# Side-chain substitutions in a nanobody against a Nocardioides lactoylglutathione lyase family enzyme

The site posed a problem of mixed chemistry: a binder had to cover methionine, leucine and isoleucine side chains while accommodating the polar groups of a strand and the charged residues of a helix. The target was a catechol 2,3-dioxygenase-like lactoylglutathione lyase family enzyme from Nocardioides. All structures and binding outcomes described here were computed predictions, not measurements.

Target sequence: MTHTAPGPIAQVCWVVPDISASESFLATTLGVGAWTSMGEVRFGPDEATHRGAPADFTVLVSLAWAGDLQVELIQPLAGESLYAEFLAEHPAGGLHHVAIETEDVDASVAAAGLPVLSEGSMAGGLMRFAYLDGAAHGVPFVELLWLSEEMREIFATMRRG

Starting nanobody (VHH): DVQLVESGGGLVQPGGSLRLSCAYSGSISDPPGMDWYRQAPGKERELVAGIFHLSFLPADSTNYADSVKGRFTISRDSAKNTVYLQMNSLKPEDTAVYYCNAGLYKRSKREDYWGQGTQVTVSS

The predicted pose of the binder on its target:
């Protein structure tokens, strides 16, 4: 039907109660360092939804790379989100999602046939995302992620390669 | 053409402070990211700190080597085309030549530009 194939697994993300502590652990113990702190990132009602309702939440985000794989840490700060729900259920934090790149989020969502729990855009439209619920199939959240060429260059700059 | 010029290095006692400056000029007028690296004799060059200006975020994004977190602060002044590294609580282990770097992407190809370096020596 569609020729839109999903891209590679591009990101793994932990949701954690203390982002600085997790950065330090990953850097010193597992060699995943050079963490870039993005600071506070807000998702508002014009950018995203949370379980079908307009979103209004704020998180801390940090990024690093293990080879080609982007490693993301998210600490919820305020508002309702999948991240806040996860941390409430897992107070010590844990692996929250994997992200798969796609050239067309809407087409990939339609092809997957899974419930969409949260979706929207980020970075002024340079990124789009949708979170799929894979729980009935024994998988964690799957994030479908579209990156503009400009956003790819920004990440390459942060990665330094 | 791109030029990066570091300044502010010198000799300082342990526990002291220095502020390094990196002035950039030429065909580079507002780089999205700038880094400080350092290299001690006989060692590989290592990242110290980086700063990234992203127009869609309220604050610059930063990163630091674990060994300098809490002691060093990277900042920028775009009006002066300058990036700074404030180094506090200096230790003998911080002795190195410090280099400024800008990585620019052109048609998905990264080009790195380096300054000539400034010496920092921490000794009693």
């Amino acid at each position: 039907m569609t020729h839109t194939a999903p891209g590679p697994i591009a990101q793994v993300c932990w949701v954690v109660p203390d982002i600085s502590a997790s950065e330090s652990f990953l850097a010193t113990t597992l060699g995943v360092g050079a963490w870039t702190s993005m600071g506070e990132v807000r998702f508002g009602p014009d950018e995203a939804t949370h379980r079908g309702a307009p979103a209004d939440f704020t998180v801390l985000v940090s990024l690093a790379w293990a080879g080609d794989l982007q490693v993301e840490l998210i600490q919820p700060l305020a508002g309702e989100s999948l991240y806040a729900e996860f941390l409430a259920e897992h107070p010590a934090g844990g692996l929250h999602h994997v992200a798969i790149e796609t050239e067309d989020v809407d087409a990939s969502v339609a092809a997957a046939g899974l419930p969409v729990l949260s979706e929207g855009s980020m970075a002024g439209g340079l990124m789009r995302f949708a979170y799929l619920d894979g729980a009935a199939h024994g998988v964690p959240f799957v994030e479908l992620l579209w990156l503009s060429e400009e956003m790819r260059e920004i990440f390459a700059t942060m990665r330094r390669g | 053409d791109v030029q990066l010029v570091e300044s502010g290095g010198g000799l300082v006692q342990p526990g002291g402070s220095l502020r390094l400056s990196c002035a950039y000029s030429g065909s580079i007028s507002d780089p999205p990211g700038m880094d400080w690296y350092r290299q001690a004799p006989g060692k590989e060059r290592e990242l110290v700190a980086g700063i990234f200006h992203l127009s869609f975020l309220p604050a610059d994004s930063t990163n630091y080597a674990d060994s300098v977190k809490g002691r060093f602060t990277i900042s920028r002044d775009s009006a002066k085309n300058t990036v700074y590294l404030q180094m506090n609580s200096l230790k003998p282990e911080d002795t190195a030549v410090y280099y400024c770097n800008a990585g620019l992407y052109k048609r998905s190809k990264r080009e790195d530009y380096w300054g000539q370096g400034t010496q920092v020596t921490v000794s009693s």

Residues were numbered sequentially along each chain, without an antibody numbering scheme. In the starting model, the binder's CDR2 loop covered the nonpolar residues, framework Thr62 formed a backbone hydrogen bond with target Ser37, and CDR1 and CDR3 met the helix bearing target Arg160. Each trial made one substitution in the baseline, the best design up to that point.

Trial 1. Changing binder Phe52 to Ser was predicted to be severely damaging. This CDR2 ring had rested against target Thr36, Thr157 and Met158, whereas serine made no lasting contact and the nanobody adopted a different pose. A small polar group probably could not fill the space between the target's strand and helix. The starting design remained the baseline.

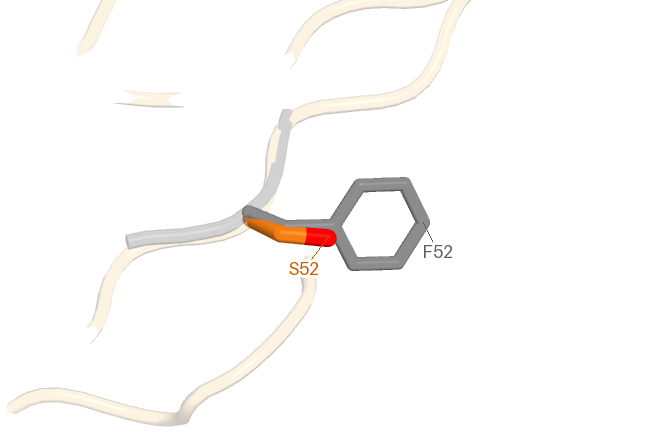
Binder Phe52 (gray) to Ser (orange), with the old binder overlaid on the new pose and no target residue (blue in other close-ups) near enough to draw. In every panel, a dashed line is a polar contact in that particular model; a bond that most other predictions lack is treated as absent in the text.

Trial 2. Binder Gly50 to Pro, in CDR2, reduced predicted binding. Glycine had only grazed target Arg160; proline held no consistent contact, and the pose changed. Because so little direct contact was at stake, the likelier cause was the bulk of the proline ring or its restriction of the backbone.

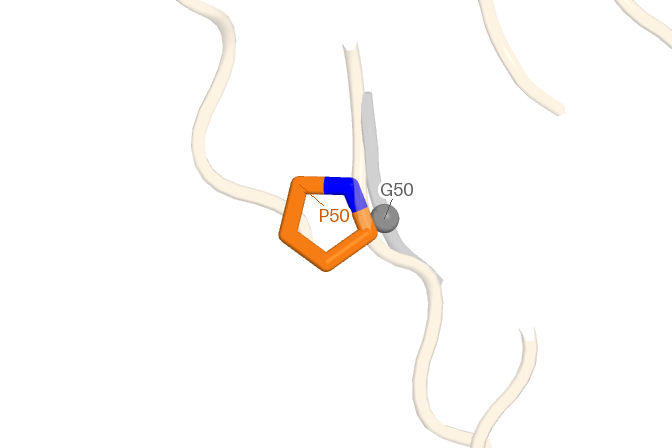
Binder Gly50 to Pro, with the old binder overlaid on the new pose and no target residue near enough to draw.

Trial 3. The calculation strongly disfavored binder Gly50 to Ala. Alanine brushed target Arg160 much as glycine had, but that arginine lost its packing with binder Asp35 and Arg110 and its hydrogen bond with binder Asn63. Together with the proline result, this suggested that position 50 had little room for any side chain. Glycine was kept.

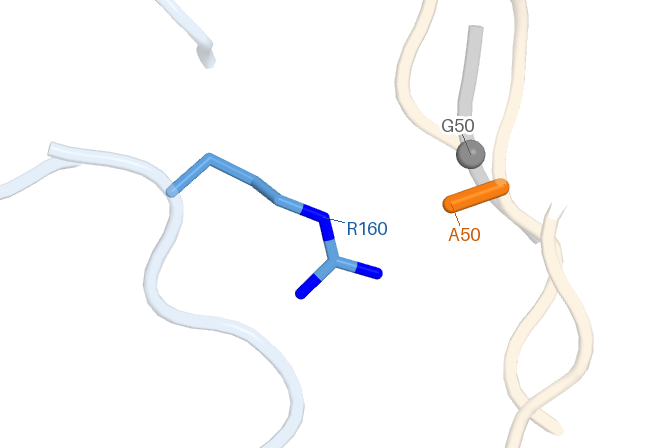
Binder Gly50 to Ala, shown with target Arg160.

Trial 4. Predicted binding was essentially unchanged by binder Arg110 to Lys, in CDR3. Arginine had lain against target Arg160, while lysine formed a salt bridge with target Glu150 in a different pose. One interaction had apparently been traded for another of similar value, and the baseline kept arginine.

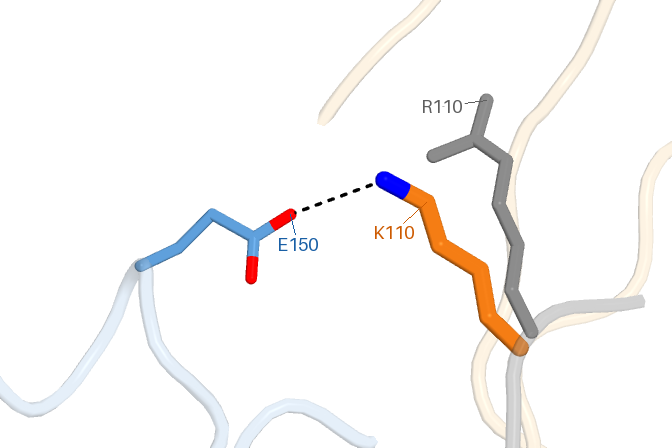
Binder Arg110 to Lys with target Glu150, the old binder overlaid on the new pose.

Trial 5. Binder Ser108 to Arg, also in CDR3, was predicted to be tolerated, with no clear gain. Serine's marginal contacts with target Glu149 and Glu153 gave way to a salt bridge with Glu149. Such ion pairs often do little more than repay the cost of displacing water and ordering a long side chain, which may have applied here. The substitution was not adopted.

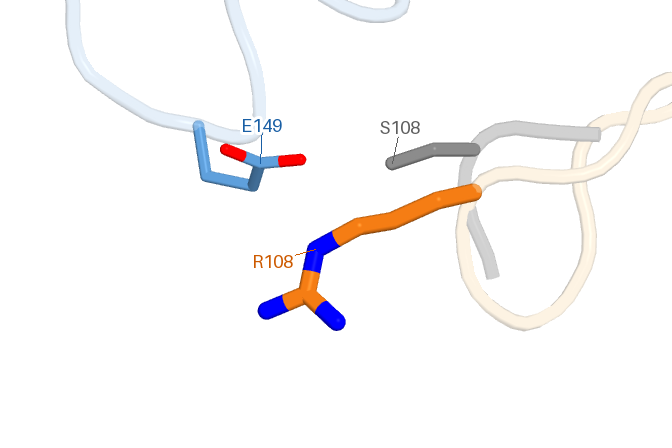
Binder Ser108 to Arg, shown with target Glu149.

Trial 6. Binder Phe56 to Leu was expected to hurt binding greatly. The CDR2 ring had covered target Ala123, Leu126 and Met151, but leucine packed only against Ala123 and Gly124. Binder Asn63 also lost its packing with target Trp35. Hydrophobicity alone seemed insufficient without the reach to span the target's loop and helix, and phenylalanine stayed.

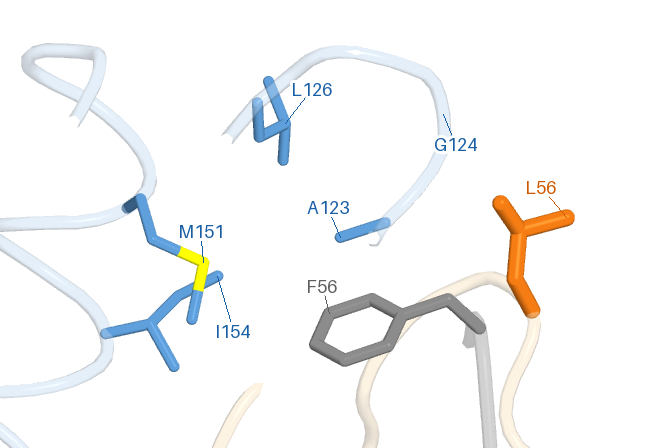
Binder Phe56 to Leu, shown with target Ala123, Gly124, Leu126, Met151 and Ile154.

Trial 7. Binder Leu54 to Val, in CDR2, was heavily disfavored by the calculation. Leucine had contacted target Ile154 and Met158. The valine variant could not be placed reliably on the target, so its contacts offered no explanation, and insufficient reach was only a conjecture. Leucine was retained.

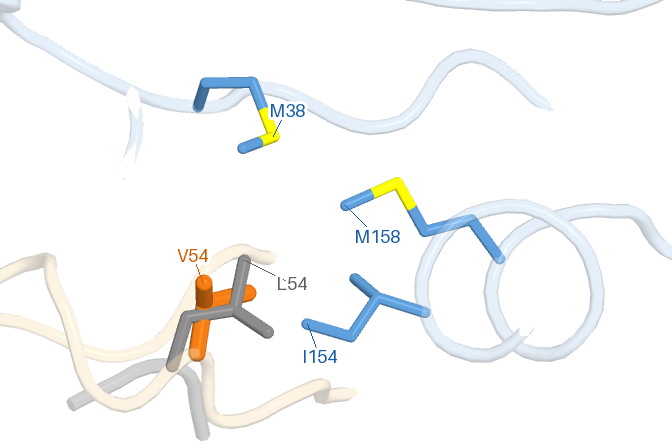
Binder Leu54 to Val, shown with target Met38, Ile154 and Met158.

Trial 8. With binder Leu57 to Met, predicted binding was reduced. This CDR2 leucine had sat against target Met38, whereas methionine only skimmed Met38, Glu40 and Val41. The longer, more flexible chain appeared to exchange one settled contact for several loose ones, and it was not carried forward.

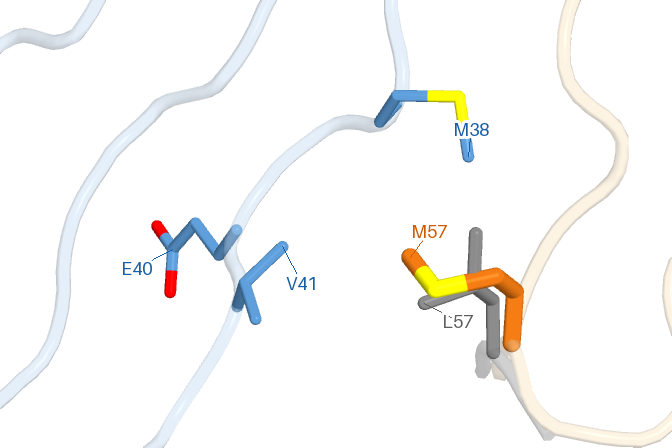
Binder Leu57 to Met, shown with target Met38, Glu40 and Val41.

Trial 9. Binder Arg110 to Gly was predicted to be highly damaging. Position 110 lost its contact with target Arg160, and the pose shifted. Binder Asp35, Phe52 and Leu54 also lost their packing against target Arg160, Thr157 and Met158, respectively. A side chain here probably helped seat the nanobody along the helix. The baseline was still the starting design.

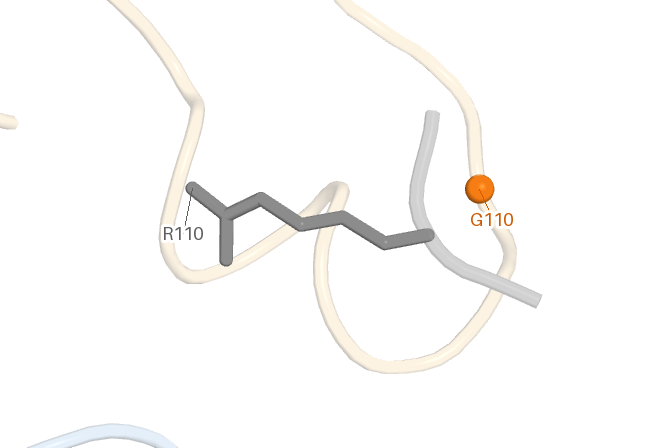
Binder Arg110 to Gly, with the old binder overlaid on the new pose and no target residue near enough to draw.

Trial 10. Binder Arg110 to Trp improved predicted binding. Tryptophan kept the contact with target Arg160 and added Thr157. Nearby, binder Tyr105 and Arg107 gained backbone hydrogen bonds to target Thr157 and Glu153, respectively, and binder Lys106 settled against Glu153. The broad indole plausibly steadied CDR3 on the helix without placing two positive charges side by side. This variant became the baseline.

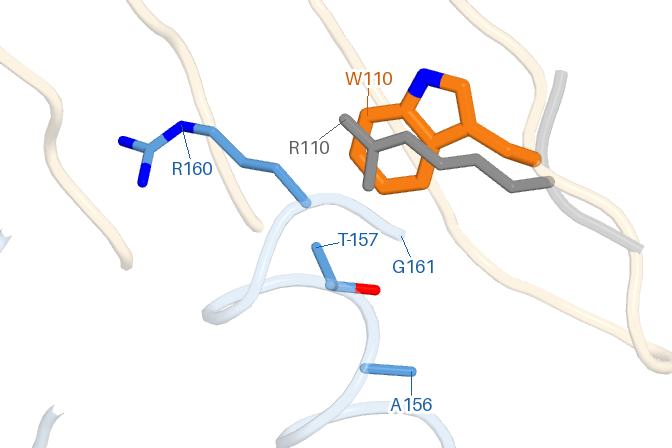
Binder Arg110 to Trp, shown with target Ala156, Thr157, Arg160 and Gly161.

Trial 11. The calculation disfavored binder Leu57 to Ile. Both isomers packed against target Met38, and binder Asn63 even gained a hydrogen bond to target Thr36, so the contacts did not account for the result. As methionine had also fared worse, leucine's particular shape may have mattered, and it was kept.

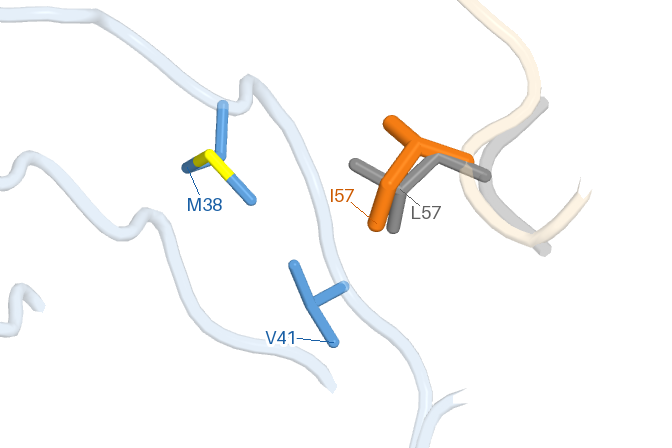
Binder Leu57 to Ile, shown with target Met38 and Val41.

Trial 12. Binder Asp35 to Trp, in CDR1, was predicted to be advantageous. Tryptophan gave up aspartate's salt bridge with target Arg160 but still packed against it. That arginine lost packing with binder Leu47 and Phe52 while gaining hydrogen bonds with binder Tyr37 and Asn101, and binder Asn63 gained one with target Thr36. An aromatic face with neutral polar partners apparently outweighed the ion pair. Trp35 joined Trp110 in the baseline.

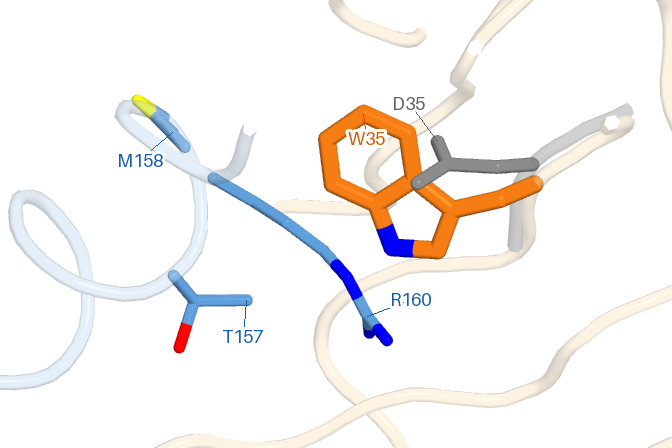
Binder Asp35 to Trp, shown with target Thr157, Met158 and Arg160.

Trial 13. Binder Gly33 to Phe, in CDR1, was expected to help. Glycine had scarcely reached target Thr157, whereas the ring covered both Ile154 and Thr157, taking over contacts from binder Leu54 and Phe52. Binder Tyr37 gained packing against target Arg160, and binder Asp66 met target Gly33 and hydrogen-bonded to the backbone of target Ala34. The ring probably filled spare room beside the helix, and it entered the baseline.

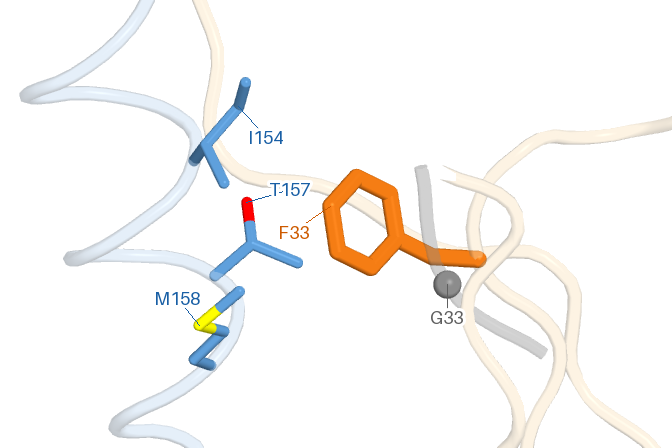
Binder Gly33 to Phe, shown with target Ile154, Thr157 and Met158.

Trial 14. Binder Phe56 to Leu, repeated on this baseline, sharply reduced predicted binding. Leucine packed against target Gly124 in place of Ala123, Leu126 and Met151. Binder Leu54 and Tyr105 gained contacts, but binder Phe33 lost its packing with target Thr157, and target Arg160 lost its packing with binder Trp35 and its hydrogen bond with binder Tyr37. The added aromatics evidently had not made Phe56 dispensable, and it was retained.

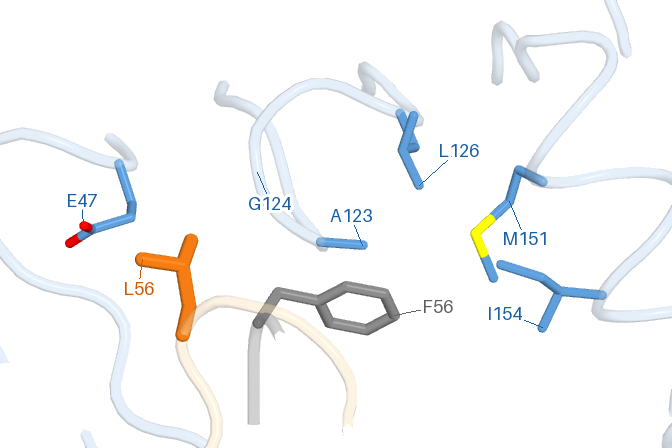
Binder Phe56 to Leu, shown with target Glu47, Ala123, Gly124, Leu126, Met151 and Ile154.

Trial 15. Binder Trp110 to Lys was strongly disfavored by the calculation. Packing against target Thr157 and Arg160 was replaced by a glancing contact with Glu150 in a different pose. Lysine had matched arginine in trial 4, but here it formed no salt bridge and displaced a ring that presumably contributed more. Tryptophan stayed.

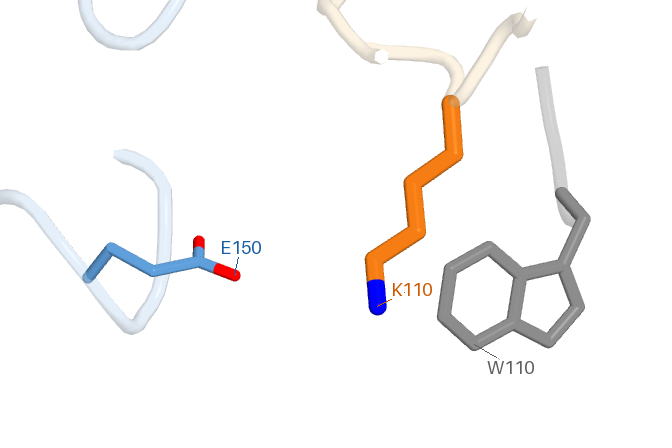
Binder Trp110 to Lys with target Glu150, the old binder overlaid on the new pose.

Trial 16. Changing binder Phe33 to Ile was expected to hurt considerably. Isoleucine kept target Thr157 but lost Ile154. Binder Trp35, Leu54 and Leu57 gained packing against target Met158, Ile154 and Val41, respectively. However, binder Tyr37 no longer packed against target Arg160, and binder Tyr105 lost its hold on target Ala156 and Thr157. A branched aliphatic group seemed a poor replacement for the flat ring, which was kept.

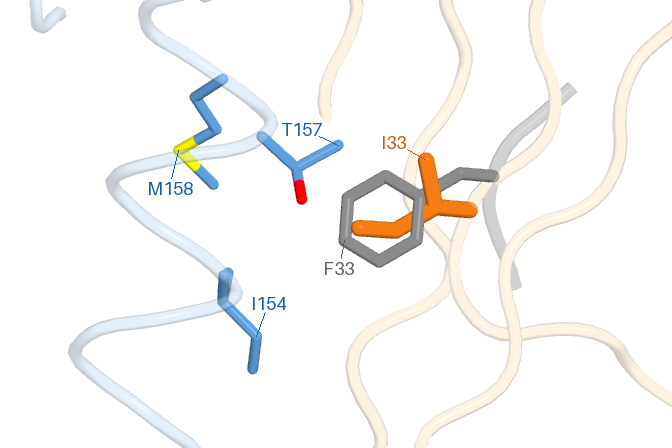
Binder Phe33 to Ile, shown with target Ile154, Thr157 and Met158.

Trial 17. Binder Tyr105 to Met, in CDR3, was predicted to be damaging. Tyrosine had contacted target Ala156 and made a backbone hydrogen bond to Thr157; methionine lay against Glu153 instead. Binder Leu54 regained target Ile154, while binder Tyr37 lost its packing with target Arg160. Tyrosine's combination of packing and hydrogen bonding probably suited the helix better, and the baseline stood.

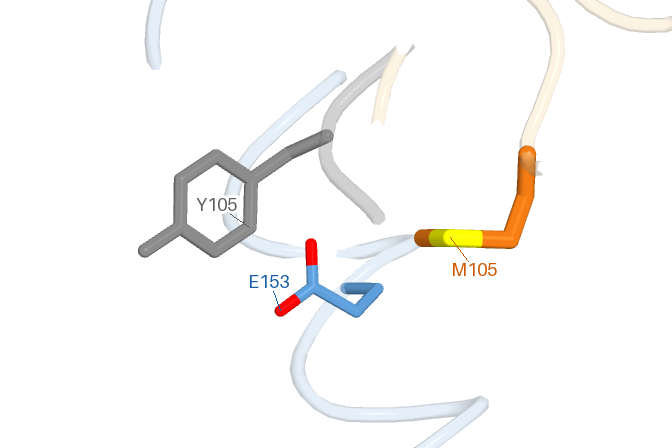
Binder Tyr105 to Met with target Glu153, the old binder overlaid on the new pose.

Trial 18. With binder Phe56 to Val, predicted binding was greatly reduced. Valine retained target Ala123 but, like leucine, missed Leu126 and Met151. Target Arg160 also lost its packing with binder Tyr37 and its hydrogen bond with binder Asn101, and binder Asp66 lost its packing with target Gly33. A smaller side chain again appeared unable to span the patch, and it was not adopted.

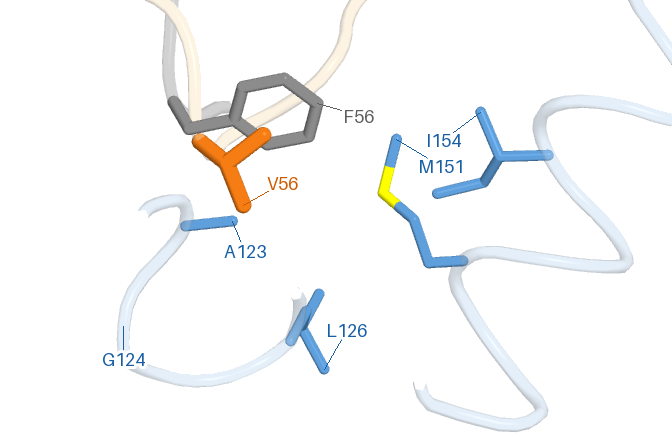
Binder Phe56 to Val, shown with target Ala123, Gly124, Leu126, Met151 and Ile154.

The best design overall was the baseline established in trial 13, which carried Gly33 to Phe, Asp35 to Trp and Arg110 to Trp. Its predicted binding was greatly improved over the start, and its interface was modelled with confidence.

Final nanobody: DVQLVESGGGLVQPGGSLRLSCAYSGSISDPPFMWWYRQAPGKERELVAGIFHLSFLPADSTNYADSVKGRFTISRDSAKNTVYLQMNSLKPEDTAVYYCNAGLYKRSKWEDYWGQGTQVTVSS

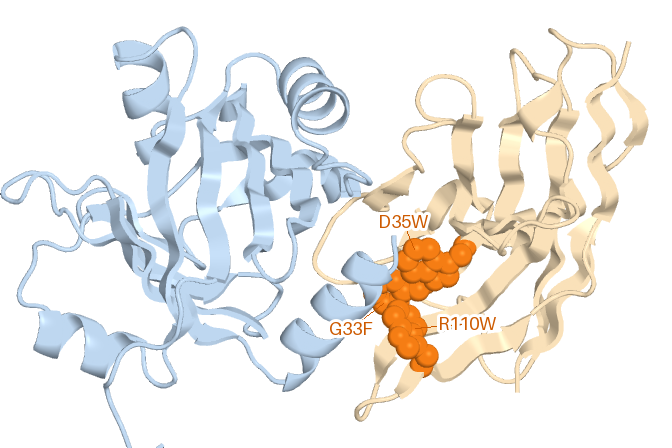
The final complex, with the target in pale blue, the binder in pale orange and the substituted side chains Phe33, Trp35 and Trp110 as orange spheres.

Taken together, the predictions favored broad aromatic side chains along the target helix: binder Phe33 against target Ile154 and Thr157, binder Trp35 and Trp110 against Thr157 and Arg160, and binder Tyr105 against Ala156. In the final model, target Arg160 also had polar partners, with hydrogen bonds to binder Tyr37 and Asn101 and a salt bridge to binder Asp112.

In CDR2, the calculation favored Phe52 between target Thr36 and Met158, Phe56 across target Ala123, Leu126 and Met151, and Leu57 against target Met38. Binder Gly50 and Leu54 were preferred too, although both were tested only in the starting design. Framework Thr62, Asn63 and Asp66 supplied hydrogen bonds along the target strand and its preceding loop, and framework Lys69 paired with target Glu23, but these positions were never varied.

The predictions argued against replacing the interface rings with smaller or more flexible groups, adding bulk at binder position 50, removing the side chain at 110, or treating similar hydrophobic residues as interchangeable at 54 and 57. New salt bridges to target Glu149 or Glu150 brought no computed advantage, whereas every predicted gain came from placing an aromatic ring against the helix around target Thr157 and Arg160.